A lone strand glutamate stands out on the face of the co-chaperonin GroES considered here, because most of the charged residues around it are lysines. GroES is the bacterial partner that caps the GroEL folding chamber. The binder is a nanobody, a single antibody domain that reaches its target mainly through three loops, CDR1 to CDR3.

Target, GroES: MKIRPIGKRVLIKLIKEEEKTASGIILPGAGDKDKPNMGEVIAVGTGEDMPNIKPGEKIIYSKYAGTEIKDGEEKYLVLNIEDVLAIID

Starting nanobody: QVQLVESGGGLVQPGGSLRLSCAASGFIFDFYDMNWYRQVPGQGLEWVTSIDDDGDTNYADSVKGRFTVSRDNPKSTVSLQMNSLKPEDTGVYYCMARHAVPGDLVHWGQGTQVTVSS

In silico complex, binder last:
């Protein structure tokens, strides 16, 4: 299935950076893996005043932002452009 | 609403087996790492095993080789096969979902009792 964001939105695929601990221990209130919220742009919407963001670029986005979308085994996030914080070169 | 519902607990003799199941609803299961914890009487919560959103597993040393965790994303379930059970495995077993990113979104189940006794 092909997802096309509408308006000032981007479709991203989440980037999961390698993080290993020997224990994997997660307790209530315990250690948060402080990874930046990062994604690879899959598609870009057609909104006025959209920044120059292209498919294939990597971005950092606001924590908790976006709408999760599942398509079969594929996982995506649709973000409003205001929640895109940075492009990673 | 978010729910995690454990089942499959019970009373079993040492050396026996049980299979726990945890059914999830109210969130998109595929985005979550799934975990099993247990509360042993007189002790705090003990991490037992994890299976991440990509299916990679990790186990506490005390259960390696005896317990197997698995997930079924289409059915939004995680299972724990417990073999060669020992009295020290007795406790309340909790299912816990942790969002892969951001990792501070967590949900807990209500627990299911496992008792290993002669």
């Amino acid at each position: 299935m092909k997802i096309r964001p509408i308006g000032k939105r981007v479709l991203i695929k989440l980037i999961k950076e390698e993080e290993k601990t020997a224990s994997g221990i997660i307790l209530p209130g315990a250690g948060d893996k402080d990874k930046p919220n990062m994604g690879e742009v899959i598609a870009v919407g057609t909104g006025e005043d959209m920044p120059n963001i292209k498919p294939g670029e990597k971005i950092i986005y606001s924590k908790y932002a976006g709408t999760e979308i599942k398509d079969g085994e594929e996982k995506y996030l649709v973000l409003n452009i205001e929640d895109v914080l940075a492009i990673i070169d | 609403q978010v729910q995690l519902v454990e089942s499959g607990g019970g009373l079993v003799q040492p050396g026996g087996s049980l299979r726990l199941s945890c059914a999830a609803s109210g969130f998109i299961f595929d985005f979550y790492d799934m975990n099993w914890y247990r509360q042993v009487p007189g002790q705090g919560l003990e991490w037992v095993t994890s299976i991440d959103d990509d299916g990679d597993t990790n186990y506490a040393d005390s259960v390696k080789g005896r317990f197997t965790v698995s997930r079924d994303n289409p059915k939004s379930t995680v299972s724990l096969q417990m073999n060669s059970l020992k009295p020290e495995d007795t406790g309340v077993y909790y299912c816990m979902a942790r969002h892969a990113v951001p990792g501070d979104l967590v949900h807990w189940g209500q627990g299911t009792q496992v008792t290993v006794s002669s």

Numbers run sequentially along each chain, so they are not standard antibody numbering. The glutamate is Glu68. Lys13, Lys16, Lys70 and Lys75 share the strands and loops of the site with it, as do the greasy Leu14 and Ile69 and the aromatic Tyr61 and Tyr76. A loop from Pro28 to Asn37 adds Lys33 and Lys35, and a second loop carries Lys63 and Tyr64.

No binding was measured for anything described here: the structures and the outcomes alike are computed. The starting nanobody was the first incumbent, and the model could not place it on GroES with confidence, so its contacts could not be read.

## Variant 1: D53F and H99F

This variant paired D53F in CDR2 with H99F in CDR3, and its predicted binding was reduced. The incumbent stayed as it was. One edit swapped an acid for a large greasy ring, and the other swapped a polar ring for a greasy one. Losing a negative charge opposite a lysine-rich surface may have hurt, but neither complex had a trustworthy placement and the two edits were not separated.

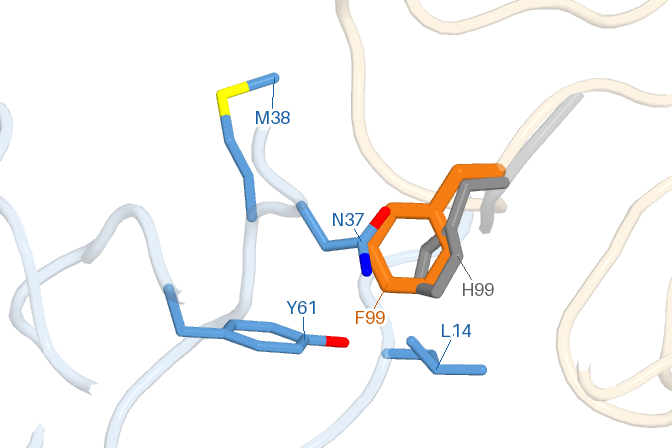
H99F, with the earlier binder laid onto the variant's pose, near target residues Leu14, Asn37, Met38 and Tyr61; the old side chain is gray, the new one orange and the target's residues blue. Throughout, dashed lines are the polar contacts of just the one model drawn; a bond that most other predictions lack is treated as absent in the text.

## Variant 2: I28E

I28E, a single edit in CDR1, was expected to be a weaker binder, and Ile28 was kept. It replaced a branched greasy side chain with a negatively charged one. The site offers both lysines and Glu68, so the charge could have met attraction or repulsion. With no reliable contacts before or after, the cause stayed open.

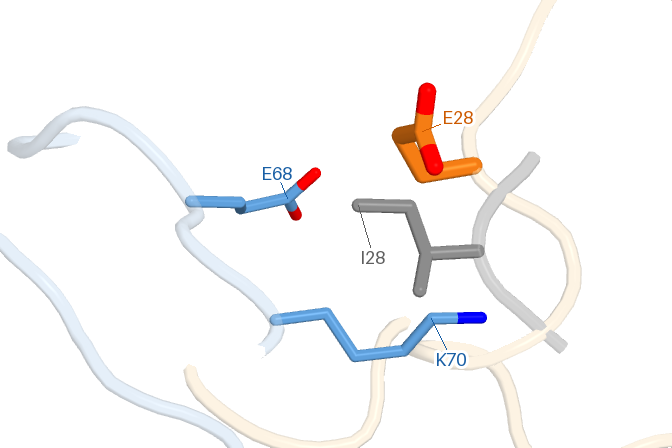
I28E, with target residues Glu68 and Lys70.

## Variant 3: S50I

S50I, in CDR2, left predicted binding essentially unchanged, and the incumbent kept Ser50. The edit traded a small side chain that can hydrogen-bond for a bulkier greasy one. No contacts could be read on either side of the change, so the result says only that the swap was tolerated in this starting background.

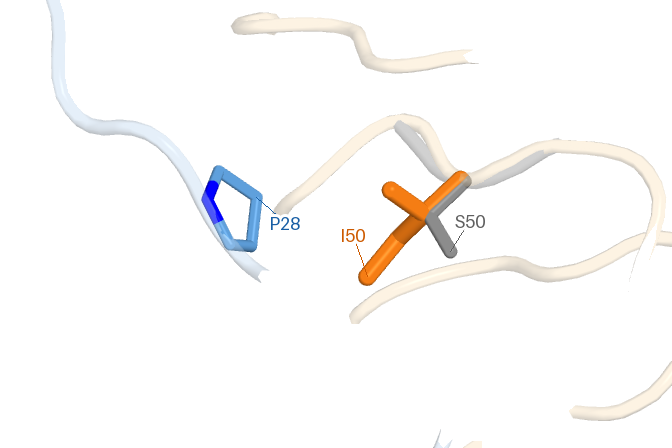
S50I, with the earlier binder laid onto the variant's pose, near target residue Pro28.

## Variant 4: P102F

At position 102, in CDR3, P102F reduced predicted binding and was not carried forward. Proline is compact and stiffens the backbone, whereas phenylalanine is larger and aromatic and leaves the loop freer to move. Neither model gave a dependable interface, so it could not be said whether the ring or the lost stiffness mattered.

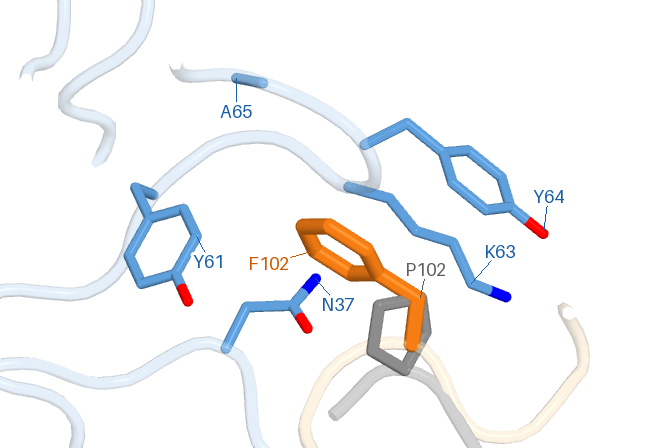
P102F, with target residues Asn37, Tyr61, Lys63, Tyr64 and Ala65.

## Variant 5: D54G

D54G, in CDR2, was expected to be a weaker binder than the incumbent, which kept Asp54. Glycine has no side chain, so the edit took away a negative charge and gave the loop more freedom. The lost charge is a reasonable suspect on a target face with so many lysines, although no trusted contact was available to confirm it.

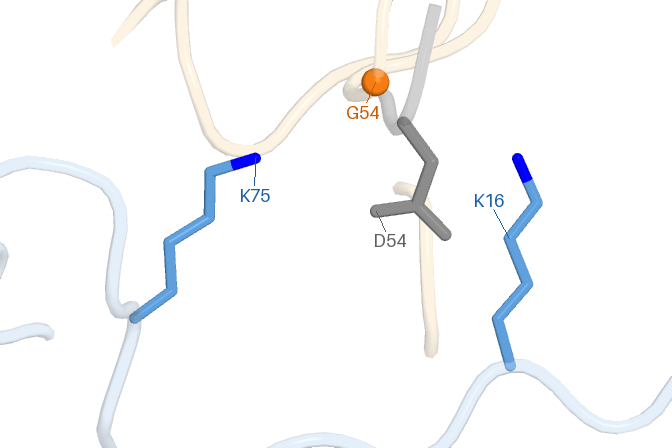
D54G, with target residues Lys16 and Lys75.

## Variant 6: R98F and G103D

R98F and G103D were made together, both in CDR3, and predicted binding was reduced. The incumbent therefore held on to Arg98 and Gly103. The first edit exchanged a long positive side chain for an aromatic one, and the second put an acid where there had been no side chain. The models showed no dependable contacts, and nothing here tells which edit did the harm.

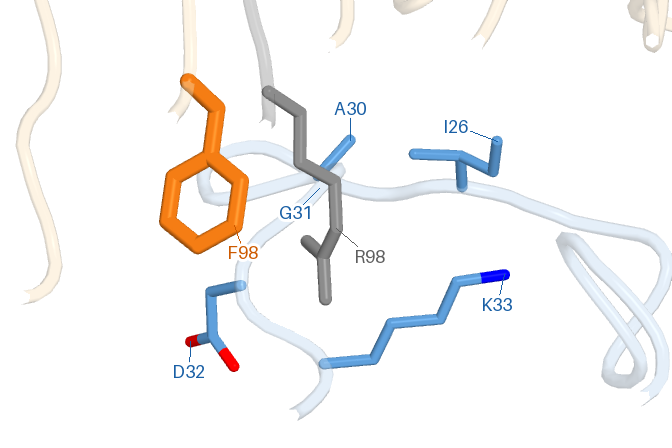
R98F, with target residues Ile26, Ala30, Gly31, Asp32 and Lys33.

## Variant 7: D30Q

D30Q, in CDR1, lowered predicted binding, so Asp30 remained. Glutamine is polar and slightly longer than aspartate, but it is neutral. The loss of charge may be what counted, since a glutamine can still hydrogen-bond to a lysine but cannot form a salt bridge with one. The contacts themselves were unreadable.

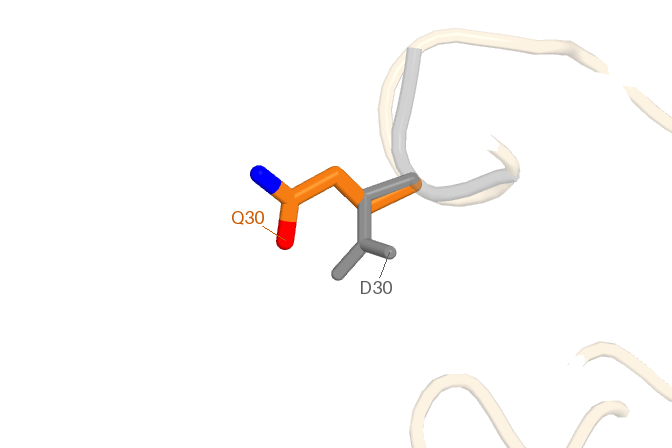
D30Q, with the earlier binder laid onto the variant's pose and no target residue close enough to be drawn.

## Variant 8: G103E and D104L

This variant carried two neighboring CDR3 edits, G103E and D104L, and was expected to be a weaker binder. Neither was kept. Together they moved an acid along the loop by one position, lengthened it, and left a greasy leucine in its old place. Without a confident placement, the effect could not be assigned to the new glutamate or to the lost aspartate.

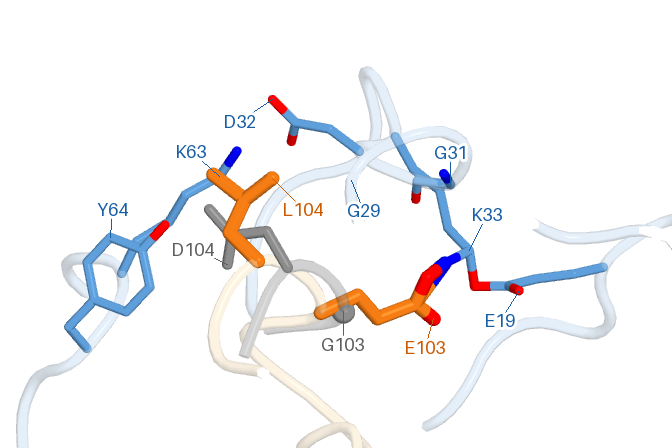
D104L and G103E, with target residues Glu19, Gly29, Gly31, Asp32, Lys33, Lys63 and Tyr64.

## Variant 9: D53K and H99S

D53K in CDR2 was combined with H99S in CDR3, and predicted binding was reduced again relative to the incumbent, which stayed the same. D53K reversed a charge, while H99S replaced an aromatic ring with a small hydroxyl-bearing side chain. Repulsion between a new lysine and the target's own lysines is plausible, but no contacts showed it and H99S may have contributed.

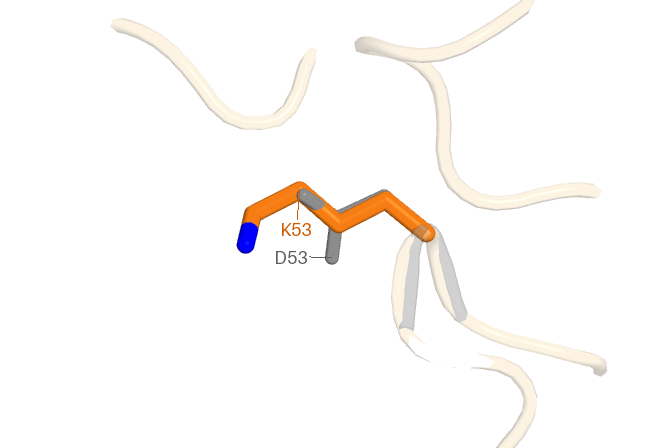
D53K, with the earlier binder laid onto the variant's pose and no target residue close enough to be drawn.

## Variant 10: P102E and G103P

P102E and G103P, side by side in CDR3, improved predicted binding, and this variant became the incumbent with both edits. Its contacts could now be read. The side chain of Glu102 hydrogen-bonded to Asn37 and to the backbone of Tyr64, and it packed against Lys63 and Tyr64. Pro103 had only a marginal contact with Asp32. An acid beside Lys63 makes chemical sense, yet the pair was tested together, so the gain belongs to both edits.

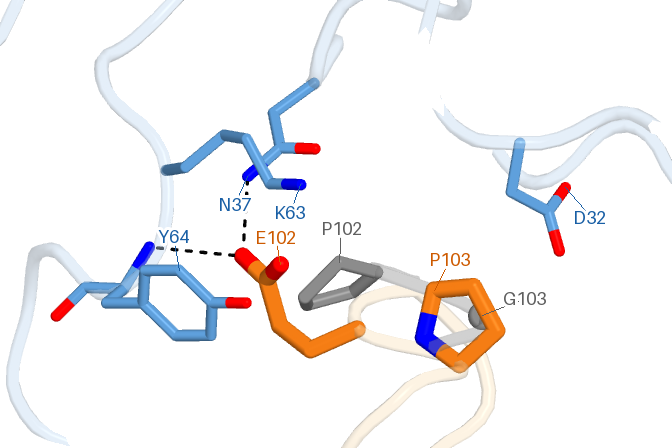
P102E and G103P, with target residues Asp32, Asn37, Lys63 and Tyr64.

## Variant 11: D30N and D53T

The edits D30N, in CDR1, and D53T, in CDR2, brought a large drop in predicted binding, and both aspartates were kept. In the incumbent, Asp30 packed against Lys70 and formed a salt bridge with it, while Asp53 formed salt bridges with Lys16 and Lys75 and also packed on Lys75. The variant had no dependable placement. Both replacements are neutral, so the likely cost was the lost salt bridges, though the share owed to each is unknown.

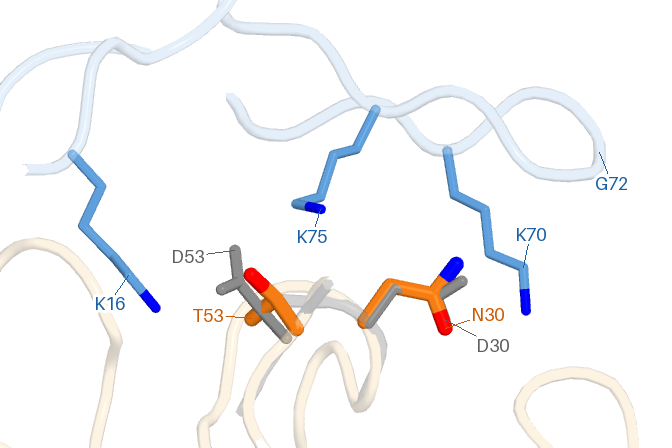
D53T and D30N, with the variant laid onto the incumbent's pose, near target residues Lys16, Lys70, Gly72 and Lys75.

## Variant 12: E102R

E102R, a single edit in CDR3, made for a weaker expected binder, and Glu102 stayed. The incumbent's glutamate had hydrogen bonds to Asn37 and the Tyr64 backbone and lay against Lys63 and Tyr64. The arginine version gave no contacts that could be trusted. Placing a positive charge near Lys63 was probably unfavorable.

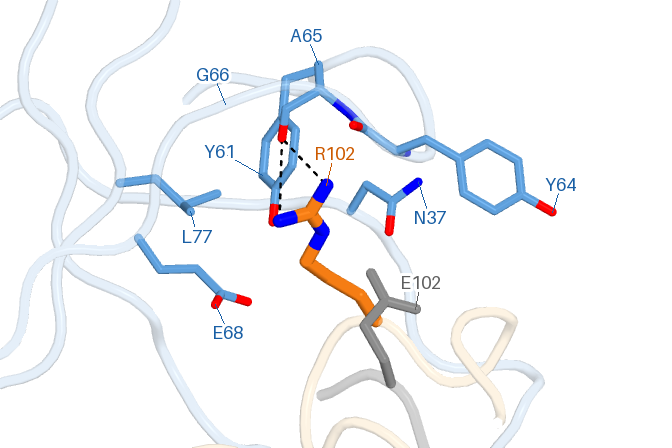
E102R, with target residues Asn37, Tyr61, Tyr64, Ala65, Gly66, Glu68 and Leu77.

## Variant 13: D53F and E102Y

With D53F in CDR2 and E102Y in CDR3, predicted binding was sharply reduced, and neither edit was carried forward. Asp53 had bridged to Lys16 and Lys75, and Glu102 had served Asn37, Lys63 and Tyr64. Two acids thus gave way to uncharged aromatic rings, and the confident placement was lost. The missing negative charge is the simplest explanation, but the edits cannot be judged one by one.

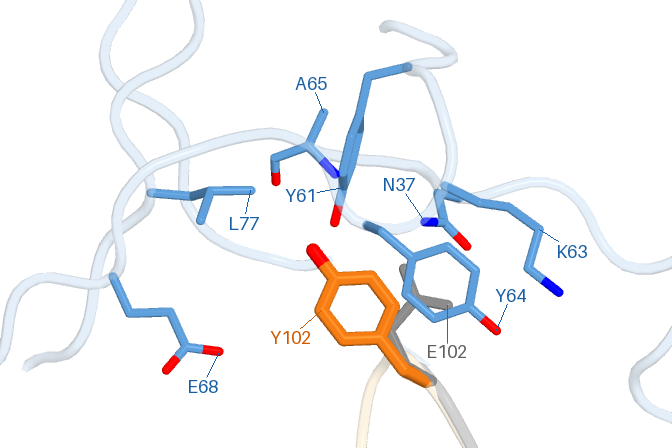
E102Y, with the variant laid onto the incumbent's pose, near target residues Asn37, Tyr61, Lys63, Tyr64, Ala65, Glu68 and Leu77.

## Variant 14: N58T and H99F

N58T, in CDR2, was made along with H99F, in CDR3, and the result was expected to be a much weaker binder. The incumbent kept Asn58, which packed on Gly24, and His99, which hydrogen-bonded to Glu68. No reliable contacts remained in the variant. Phenylalanine's side chain cannot hydrogen-bond to Glu68 as histidine's can, which may account for part of the loss; the share due to N58T is unclear.

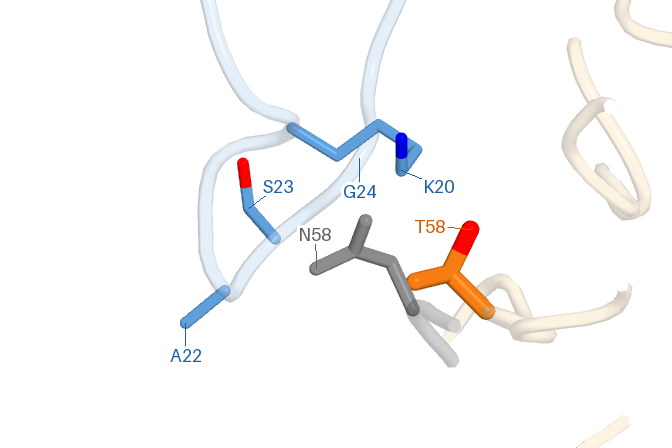
N58T, with target residues Lys20, Ala22, Ser23 and Gly24.

## Variant 15: F31Y

F31Y, in CDR1, cut predicted binding heavily although it added only a hydroxyl group, and Phe31 was retained. That ring had packed against Leu14, Glu68 and Lys75. The tyrosine variant had no confident placement, so the fate of the hydroxyl could not be seen. The extra polar group may have been poorly tolerated where the plain ring had packed.

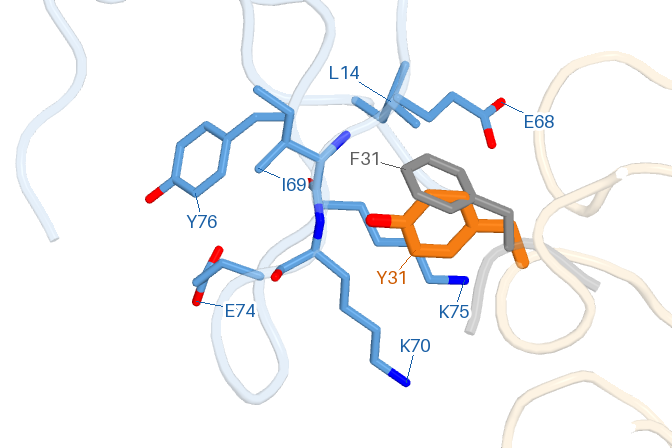
F31Y, with target residues Leu14, Glu68, Ile69, Lys70, Glu74, Lys75 and Tyr76.

## Variant 16: V101F

V101F, in CDR3, was expected to be a stronger binder and became the incumbent, on top of Glu102 and Pro103. Val101 had packed on Leu14 and Lys16. Phe101 kept both and added Ile15 and Lys75, while the binder's Phe31 gained packing on Ile69. The larger greasy surface probably helped, covering both hydrophobic side chains and the carbon chains of the lysines.

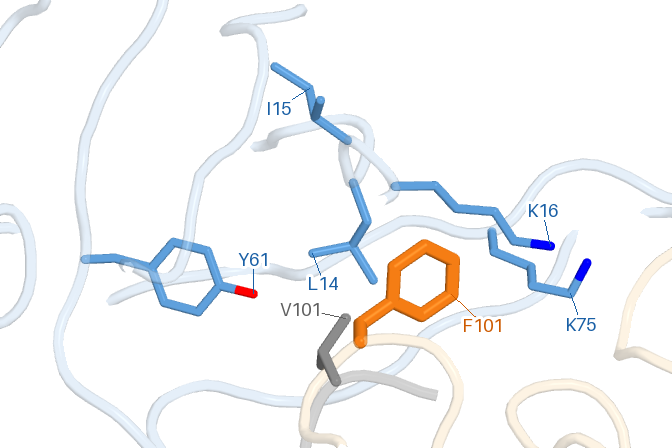
V101F, with target residues Leu14, Ile15, Lys16, Tyr61 and Lys75.

## Variant 17: A100I

A100I, in CDR3, improved predicted binding by a wide margin and was carried forward. Ala100 had made only a faint contact with Lys16, whereas Ile100 packed on Leu14 and Lys75. The whole pose shifted as well. Phe31 gained Lys70 but gave up Leu14; Phe101 gained Ile12 but gave up Ile15 and Lys16; Arg98 came to pack on Gly31. Added greasy bulk beside Leu14 is a likely contributor, though the shift prevents crediting that contact alone.

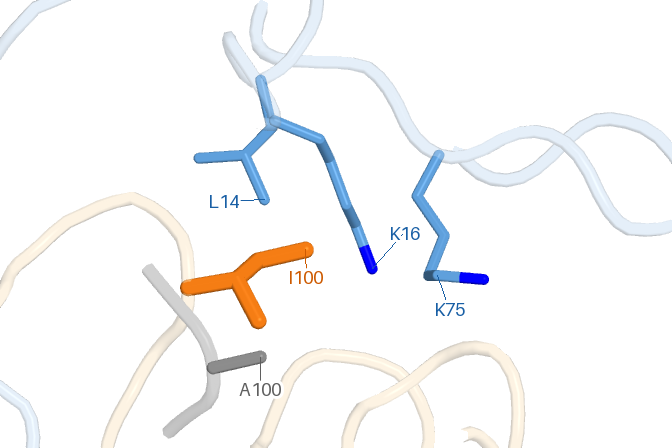
A100I, with target residues Leu14, Lys16 and Lys75.

## The overall best design

The last variant was the best of all, with predicted binding far better than the starting nanobody's. It differs from the start by A100I, V101F, P102E and G103P, four consecutive positions in CDR3.

Final design: QVQLVESGGGLVQPGGSLRLSCAASGFIFDFYDMNWYRQVPGQGLEWVTSIDDDGDTNYADSVKGRFTVSRDNPKSTVSLQMNSLKPEDTGVYYCMARHIFEPDLVHWGQGTQVTVSS

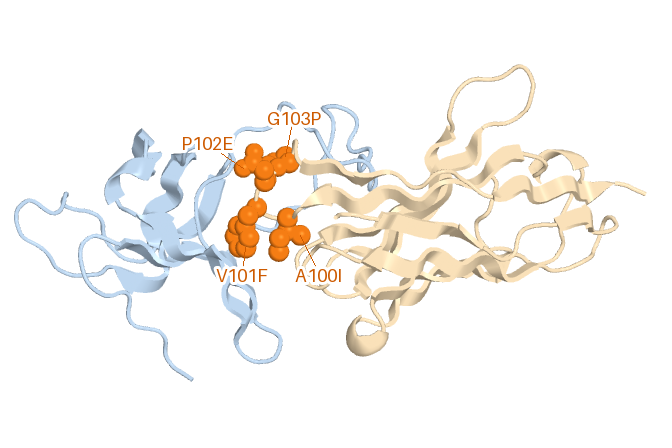
The whole final complex, with the target in pale blue, the binder in pale orange and the side chains that differ from the start as orange spheres.

## What this target wants from a binder

The predictions favor a CDR3 that is greasy at its center and acidic just after it. In the final model, Ile100 packed on Leu14 and Lys75, and Phe101 covered Ile12, Lys13, Leu14, Lys75, Tyr76 and Leu77, while its backbone hydrogen-bonded to Tyr61. Both enlargements were tested singly, so larger hydrophobic side chains have the clearest support at these two positions.

At position 102 the predictions favor glutamate, which reached Asn37, Lys63 and Tyr64. Arginine alone was worse, as was phenylalanine in the starting background; tyrosine also failed, but together with D53F. Proline at 103 ended up packed on Lys33 and Lys35, though its benefit was never separated from that of Glu102. Aspartate and glutamate at 103 did poorly, each alongside another edit. Asp104 formed a salt bridge with Lys63, and its only replacement, leucine, was likewise tested in a pair.

The lysines call for acids in CDR1 and CDR2. Asp30 paired with Lys70, Asp52 with Lys16, and Asp53 and Asp54 with both Lys16 and Lys75. Neutralizing Asp30 or Asp54 alone was predicted to hurt. Every change at Asp53 was also unfavorable, but always with a partner edit, and Asp52 was never tested.

Phe31 is best left as a plain ring: it packed on Glu68, Ile69, Lys70 and Lys75, and even tyrosine was a large step back. Ile28 also packed on Glu68, and a glutamate there, which would set acid against acid, was predicted to be worse. His99 suits Glu68 through a hydrogen bond, although its replacements were only tried in pairs. Arg98 hydrogen-bonded to the backbone of Ala30, with the same caution. Position 50 looked more forgiving, at least in the starting background.

What to avoid, on these predictions, is removing the acids that face lysines, placing positive charge near those lysines, or adding polarity to the Phe31 ring.